The target is a peptidase C39 domain-containing protein from the DPANN group, possibly a single domain of it.

Target sequence: MTLAYFEQEKEHTCGPASGRMILASFGVHRREHDIAKVLRTKKSGTNDDSFIKLAEKYQLQYLFMRNADLKKLKGLQKSGYKIIVSYWYTPDKTGHYAVLHKVGSKYVHLLDPWVGPNHKYSISYFRKLWDWSVCEKPDTNRRWFFAVKEA

Starting binder sequence: MKVRKLTPEDAARVGISPEEYEANPDAYVFGGDASVESVALVERLAREGASPEEIEEALARAGSEDLNFVLDENGNVIFFSPQ

Co-folded model of the target and the binder:
Amino acid sequence: MTLAYFEQEKEHTCGPASGRMILASFGVHRREHDIAKVLRTKKSGTNDDSFIKLAEKYQLQYLFMRNADLKKLKGLQKSGYKIIVSYWYTPDKTGHYAVLHKVGSKYVHLLDPWVGPNHKYSISYFRKLWDWSVCEKPDTNRRWFFAVKEA
Amino acid sequence: MKVRKLTPEDAARVGISPEEYEANPDAYVFGGDASVESVALVERLAREGASPEEIEEALARAGSEDLNFVLDENGNVIFFSPQ
Repeated sequence: MTLAYFEQEKEHTCGPASGRMILASFGVHRREHDIAKVLRTKKSGTNDDSFIKLAEKYQLQYLFMRNADLKKLKGLQKSGYKIIVSYWYTPDKTGHYAVLHKVGSKYVHLLDPWVGPNHKYSISYFRKLWDWSVCEKPDTNRRWFFAVKEA
Repeated sequence: MKVRKLTPEDAARVGISPEEYEANPDAYVFGGDASVESVALVERLAREGASPEEIEEALARAGSEDLNFVLDENGNVIFFSPQ
């Protein structure tokens, strides 16, 4: 299934928009608002662990961890997983969700619900953003992803 | 809480290589529905160097919160859905 792109409808809805893209890739079509309810998204954003409830609701297989590396992401995509990453979006100084399109030889390519469907970062820069190493806060979301596929 | 041995199918599903699996064929899966509180507990205990058995005991003391997870060869916790 080809990944569909959906722009986030509100400044705090990158999680629901990323979830929407993932569900659409499995033929599940829902509005962002309905997905935000499942994720319990607030004005402050979406919690990482809320994606468990999304996967459970739609009976998807899921896998998540921290301290991952890009090799893990590539391997999981080859196994049929669709992947959400959390990275530090420096312009707005906030945690941000996007859908992984692919890990190329020079770039990580994202379907980013805020920036656009063809957003990319160099691999070295993405590692910093994904590690949240440029974030001021000591409590960071280090190299986290949430991966789902059909059962 | 249900504990079972990691199968080759589980290992493939969570991205554990055949080489890593062969090196630790007795790895365990801790099973149940994931919860936010249980995820945080498991990650903290794993970071502190707790064994799978110690994590299982702590989850049991915390109530009915169970998780499917495995520790990879670097000590990172991989959480995953039941089959």

Every structure and outcome here comes from computation rather than measurement, so real binding may differ.

## Candidate 1: Glu43

We begin with E43L, in the binder's third helix, where Glu43 forms a salt bridge with the target's Arg66. The candidate is expected to be a weaker binder than its parent sequence, the starting design, so we set it aside. It has no reliably predicted position on the target. Leucine cannot pair with a positive charge, which suggests that the salt bridge helps hold the binder in place.

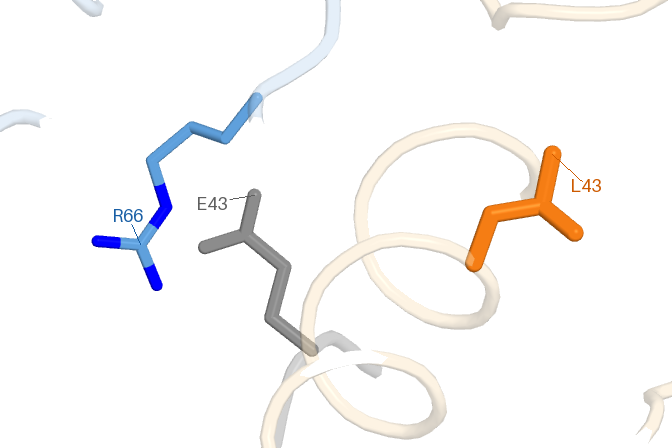
E43L overlaid on the parent's pose near Arg66, with the old side chain gray, the new one orange and target residues blue. The close-ups each come from a single predicted structure, whose polar contacts are dashed; the discussion ignores those that don't recur across predictions.

## Candidate 2: Arg47 and Ser81

Next come R47L and S81I. The binder's Arg47, in the third helix, has no lasting target contact. Its Ser81, just past the third strand, rests against the target's Gln61 and Tyr62 and hydrogen-bonds to the Tyr62 backbone, partly through its own backbone.

We expect a weaker binder, and the parent sequence stays. The docking becomes uncertain. Isoleucine is bulkier than serine and has no hydroxyl, but either replacement could be responsible.

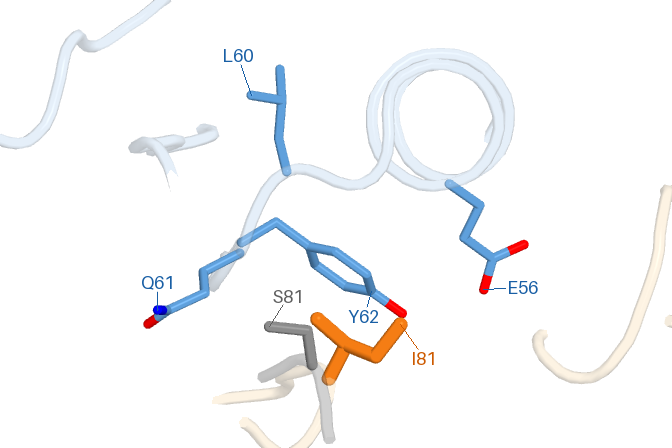
S81I with the target's Glu56, Leu60, Gln61 and Tyr62.

## Candidate 3: Phe79 and Phe80

F79I and F80W change neighbors in the binder's third strand. Phe79 lies against the target's Phe64, their backbones hydrogen-bonded, while Phe80 touches the target's Leu63.

This candidate is expected to be a weaker binder too, and is dropped. No clear binding arrangement emerges. Losing one ring or enlarging the other may spoil the fit between the paired strands.

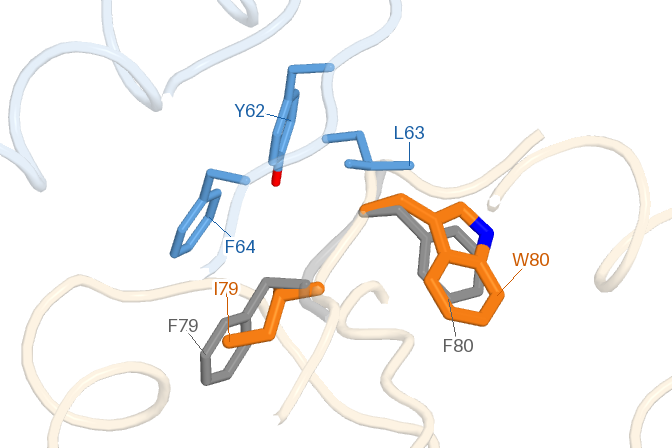
F79I and F80W beside the target's Tyr62, Leu63 and Phe64.

## Candidate 4: Asn76

On the same binder strand, N76L replaces an asparagine that touches the target's Met65. The prediction is for a weaker binder, so Asn76 stays. Leucine might seem a natural partner for methionine, yet the complex can no longer be placed with confidence. Perhaps the site needs the polar amide, or the binder's local shape depends on it.

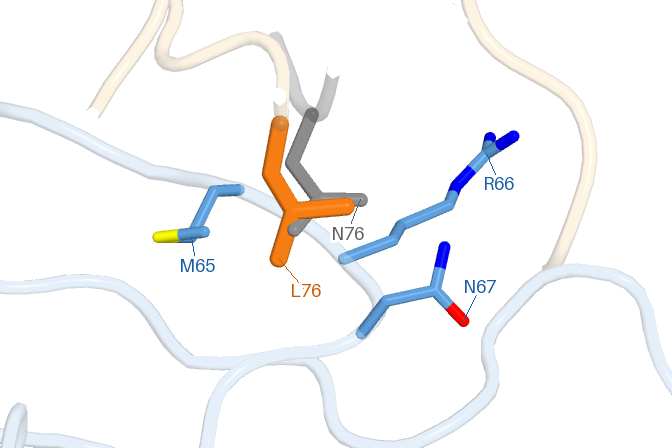
N76L near the target's Met65, Arg66 and Asn67.

## Candidate 5: Leu67 and Asp72

L67I and D72Y both sit in the binder's second strand. Leu67 has no consistent target contact, and Asp72 only grazes the target's Met65. Together they are expected to make a stronger binder, which becomes the parent sequence.

Neither new side chain holds a steady contact. Elsewhere, the binder's Glu20 gains a salt bridge with the target's Lys72, its Gly15 loses a backbone hydrogen bond to that lysine, and its Val14 and Phe80 leave the target's Leu63. The binder may be seated a little differently, but we cannot credit either replacement alone.

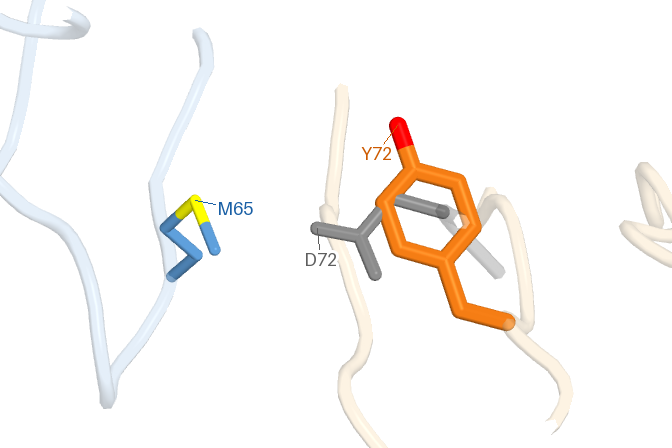
D72Y beside the target's Met65.

## Candidate 6: Glu20 and Ser81

Now consider E20I with S81E. Glu20, in the binder's second helix, supplies that new salt bridge to the target's Lys72, and Ser81 still bonds to the target's Tyr62 backbone.

The result is expected to be a much weaker binder, and we discard it. Its placement is unresolved. Removing a charge pair could hurt, as could putting a longer, charged side chain where serine fits closely.

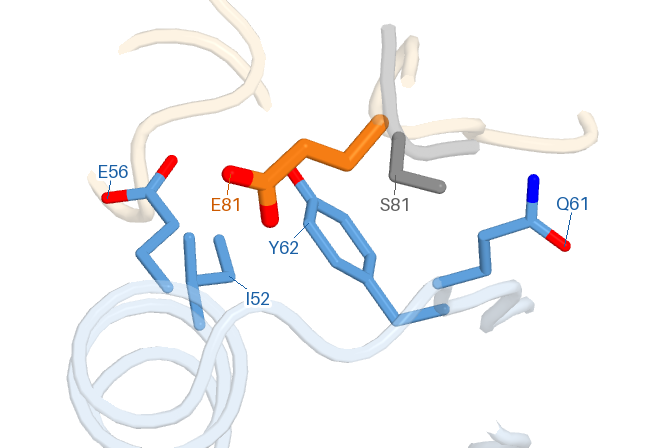
S81E overlaid on the parent's pose, with the target's Ile52, Glu56, Gln61 and Tyr62.

## Candidate 7: Glu20 and Ser81 again

E20Y and S81L replace the same binder residues, the partners of the target's Lys72 and of its Gln61 and Tyr62. Again a much weaker binder is expected, and the parent sequence stands. There is no dependable docking to inspect. Both candidates give up the acid and the small hydroxyl side chain, so we cannot separate those losses.

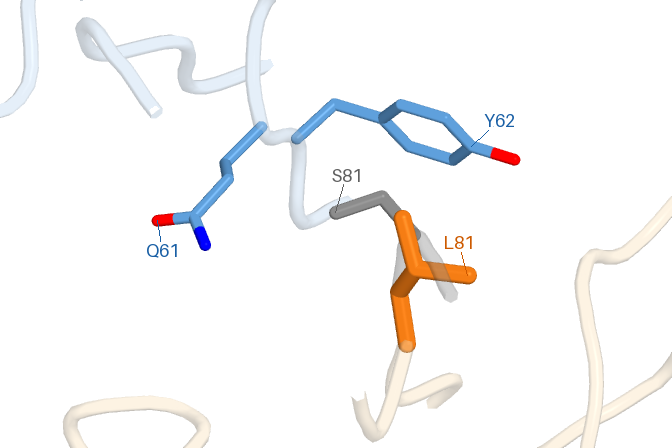
S81L overlaid on the parent's pose beside the target's Gln61 and Tyr62.

## Candidate 8: Ile78

With I78Y we return to the binder's third strand, where Ile78 nestles against the target's Leu63 and Met65. The candidate is expected to bind about as well as the parent sequence, which we keep. Tyrosine preserves those contacts and also reaches the target's Lys72. There seems to be room for a ring, but no reward for it.

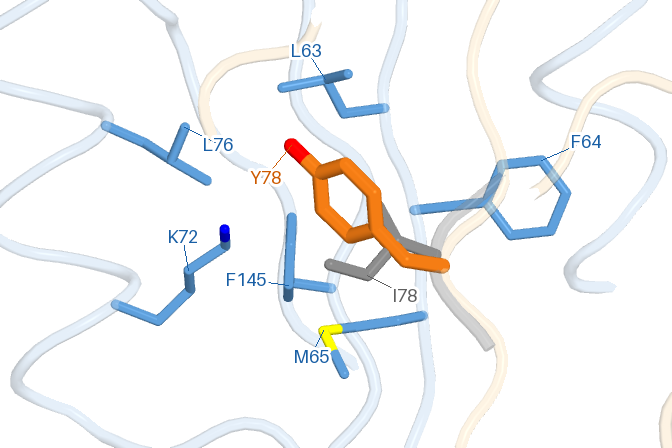
I78Y among the target's Leu63, Phe64, Met65, Lys72, Leu76 and Phe145.

## Candidate 9: Ser35 and Phe79

This candidate combines S35M and F79N. Ser35, in a binder loop, touches and hydrogen-bonds to the target's Glu56, while Phe79 lies against the target's Phe64.

It is expected to be a far weaker binder and goes no further. The prediction settles on no clear complex. Both candidates that remove the Phe79 ring have this problem, hinting that the aromatic contact matters, although each carries another replacement.

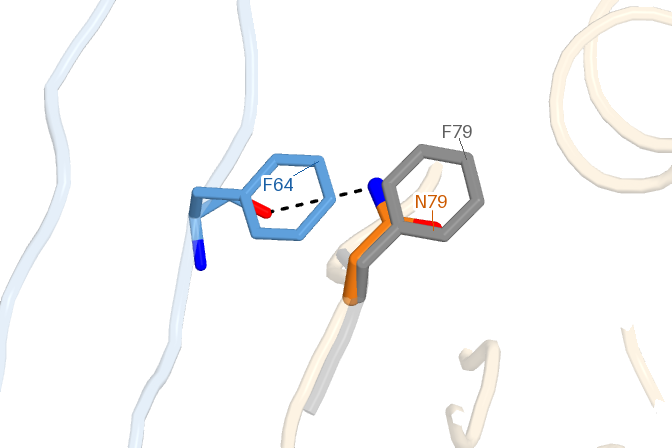
F79N next to the target's Phe64.

## Candidate 10: Val39

V39A trims a valine in the binder's third helix that touches the target's Asp49 and Phe64. Expected binding is essentially unchanged, and we stay with valine. Alanine makes no lasting contact with the target, so the valine's packing apparently contributes little.

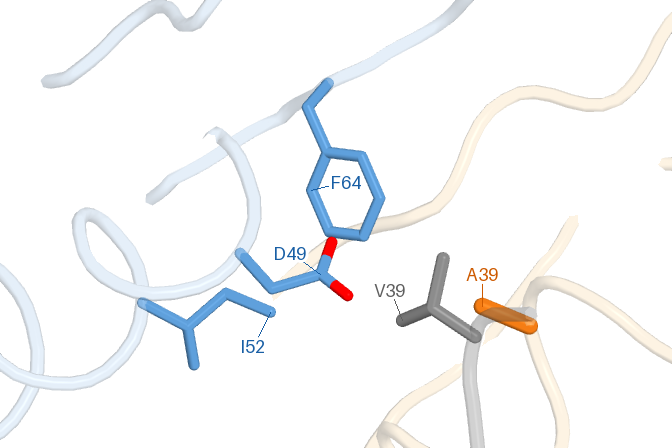
V39A with the target's Asp49, Ile52 and Phe64.

## Candidate 11: Ser35

S35H changes only the binder's loop serine, which hydrogen-bonds to the target's Glu56. We expect neither a stronger nor a weaker binder, and the parent sequence remains. Histidine has no steady target contact, so that hydrogen bond looks dispensable. This points toward F79N as the trouble in candidate 9, though methionine need not behave like histidine.

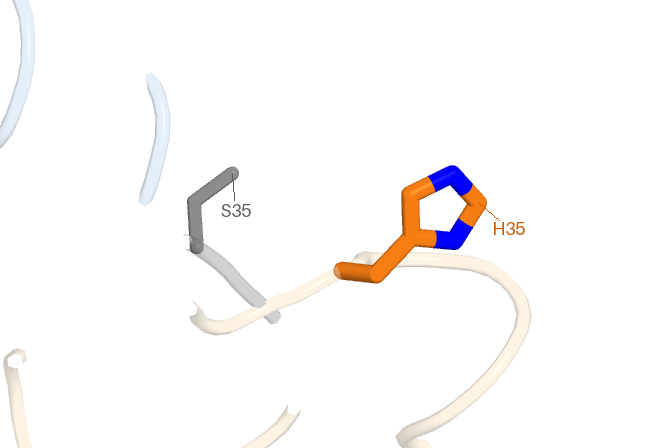
S35H, with the parent binder overlaid on the new pose and no target residue close enough to draw.

## Candidate 12: Arg47 and Ser81 again

Here R47T accompanies S81F. The binder's Arg47 now brushes the target's Thr140, and Ser81 sits against the target's Gln61 and Tyr62. The pair is expected to give a weaker binder and is not kept. Once more, the docking is uncertain. Since Arg47 hardly engages the target, crowding at position 81 is the likelier explanation, though it is not isolated.

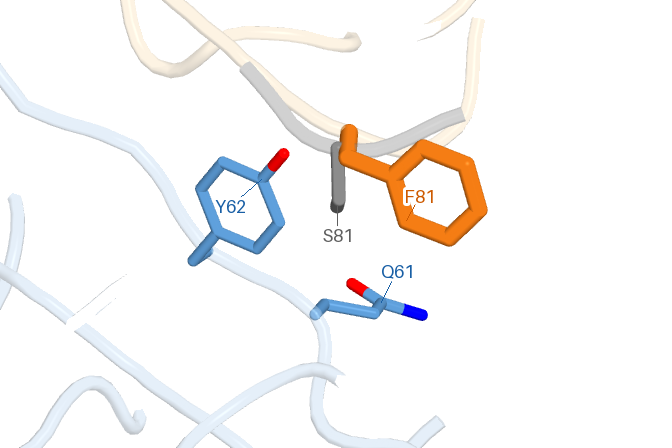
S81F beside the target's Gln61 and Tyr62.

## Candidate 13: Val29

V29T puts a hydroxyl in place of a methyl group in the binder's first strand, where Val29 has no steady target contact. This one is expected to be a stronger binder, and it becomes the parent sequence.

Threonine makes no steady contact either, and the binder's Val39 loses touch with the target's Asp49. The contacts do not explain the gain, which may arise within the binder's own fold.

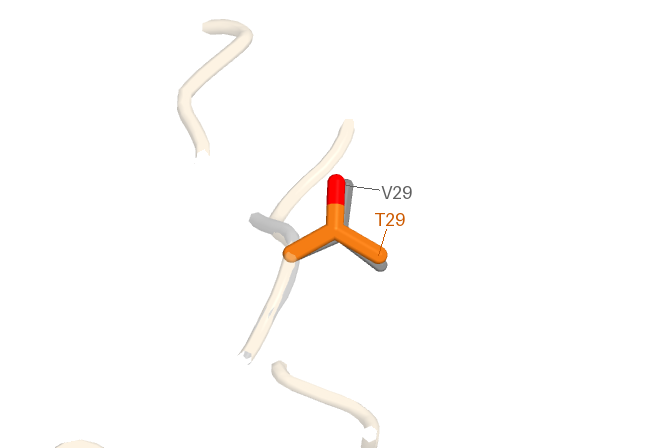
V29T, with no target residue close enough to draw.

## Candidate 14: Ala34

A34E lengthens a residue in the binder's first strand that lightly touches the target's Ile52, Glu56 and Tyr62. A much weaker binder is expected, so alanine stays.

The glutamate finds no stable partner. The binder's Glu20 loses its salt bridge to the target's Lys72, and its Ser81 stops packing against the target's Gln61. Meanwhile, binder Val14 gains a backbone hydrogen bond to target Lys72, and binder Ile67 meets target Phe64. A larger, negative side chain near the target's Glu56 plausibly pushes the binder out of position.

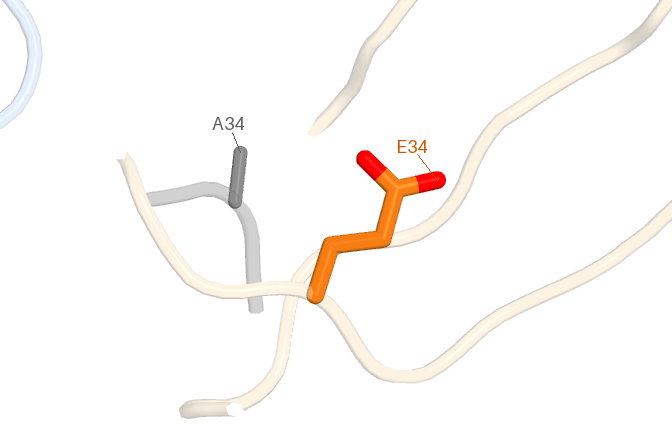
A34E, with the parent binder overlaid on the new pose and no target residue close enough to draw.

## Candidate 15: Asp10 and Asp33

D10E falls in the binder's first helix and D33Y in its first strand. Neither aspartate has a lasting target contact. The candidate is expected to be a much stronger binder, and we adopt it as the parent sequence.

The new residues also lack steady contacts. However, the binder's Val36 moves from the target's Asp49 to its Ile52, and the binder's Ile67 settles against the target's Tyr62 and Phe64. A better match of hydrophobic surfaces may contribute, but we cannot say which replacement brings it about.

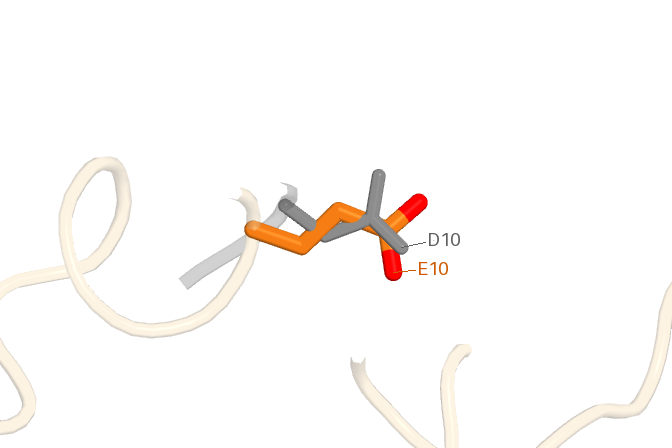
D10E, with no target residue close enough to draw.

## Candidate 16: Glu43 and Ser81

E43W and S81W introduce tryptophans. The binder's Glu43 pairs with the target's Arg66, and its Ser81 now hydrogen-bonds to the target's Gln61 as well as the Tyr62 backbone.

We expect a far weaker binder and keep the parent sequence. No trustworthy placement remains. Losing the salt bridge fits what we saw with E43L, and bulk at position 81 may add to the damage.

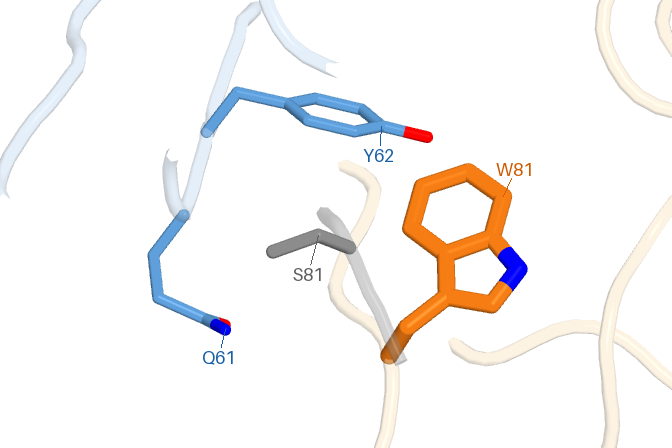
S81W overlaid on the parent's pose near the target's Gln61 and Tyr62.

## Candidate 17: Glu22

E22A removes a charge from the binder's second helix, where Glu22 has no consistent target contact. The prediction is for a stronger binder, and this becomes the parent sequence.

Alanine adds no steady contact, and the binder's Ile67 lets go of the target's Tyr62 and Phe64, so that packing is evidently not essential. Alanine suits helices, but the interface itself offers no explanation.

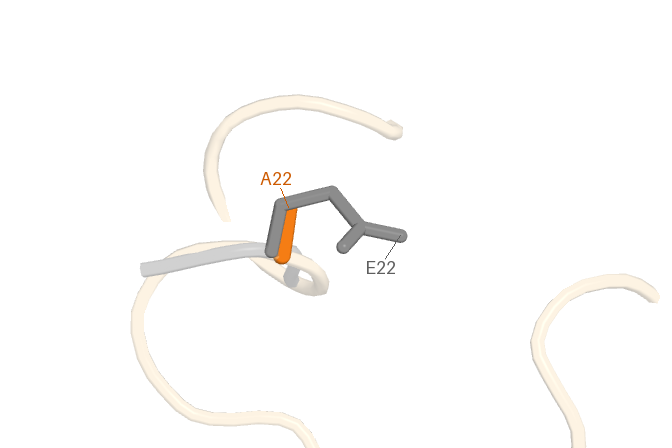
E22A, with no target residue close enough to draw.

## Candidate 18: Val36 and Ile78

V36S is paired with I78L. Val36, in the binder's third helix, leans on the target's Ile52 and Lys53, while Ile78 contacts the target's Leu63 and Met65. This is expected to be a much weaker binder, and the parent sequence stays.

Leucine keeps isoleucine's partners, but the serine turns to the target's Asp49, touching it and forming a hydrogen bond. Binder Ile67 leaves target Ile52, and binder Tyr72 loses a hydrogen bond to target Lys72. The binder's Glu20 regains its salt bridge to that lysine, and its Asp66 moves away from the like-charged target Glu56, but neither compensates. Lost hydrophobic cover on the target's Ile52 is a plausible cause, though the replacements are not tested separately.

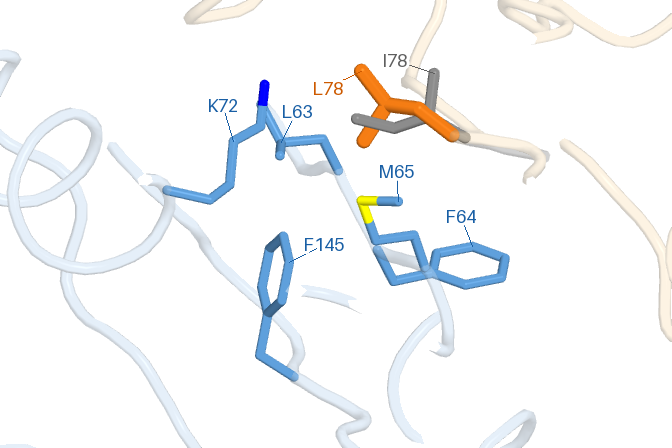
I78L among the target's Leu63, Phe64, Met65, Lys72 and Phe145.

## The resulting design

The best design is candidate 17, carrying D10E, E22A, V29T, D33Y, L67I and D72Y. It is expected to be a much stronger binder than the starting design, and its interface is predicted with confidence.

Final binder sequence: MKVRKLTPEEAARVGISPEEYAANPDAYTFGGYASVESVALVERLAREGASPEEIEEALARAGSEDINFVLYENGNVIFFSPQ

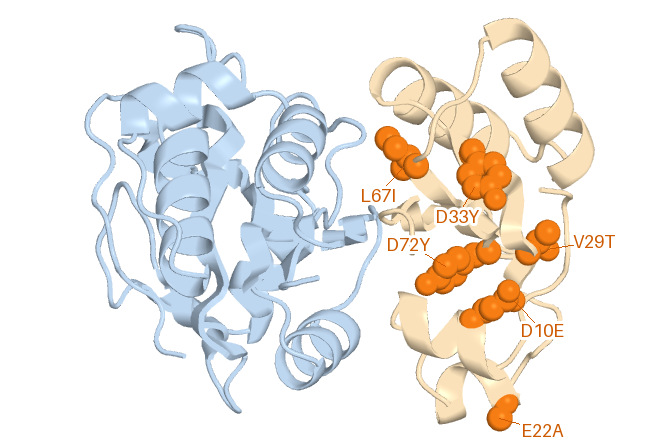
The whole final complex, with the target pale blue, the binder pale orange and side chains that differ from the start as orange spheres.

## What this target wants

The predictions favor a binder that pairs its backbone with the target's strand at Tyr62 and Phe64. Along that binder segment, they favor a hydrophobic or aromatic side chain at 78 against Leu63 and Met65, phenylalanines at 79 and 80 against Phe64 and Leu63, and a small serine at 81 beside Gln61 and Tyr62. The evidence for positions 79 to 81 comes entirely from paired replacements.

Around this strand, they favor an acidic binder residue at 43 for the target's Arg66, and a polar Asn76, which ends up hydrogen-bonded to the target's Asn67. The binder's hydrophobic Val36 and Ile67 cover the target's Ile52, and its Tyr72 touches the target's Met65 and hydrogen-bonds to Lys72. Binder positions 35 and 39 appear more forgiving.

They disfavor losing the charge at binder position 43, leucine at 76, glutamate at 34 and, probably, larger side chains at 81 or a polar one at 36. Extra contacts alone do not ensure a predicted gain: the improvements all come from positions with little or no target contact when replaced, while the central strand stays intact.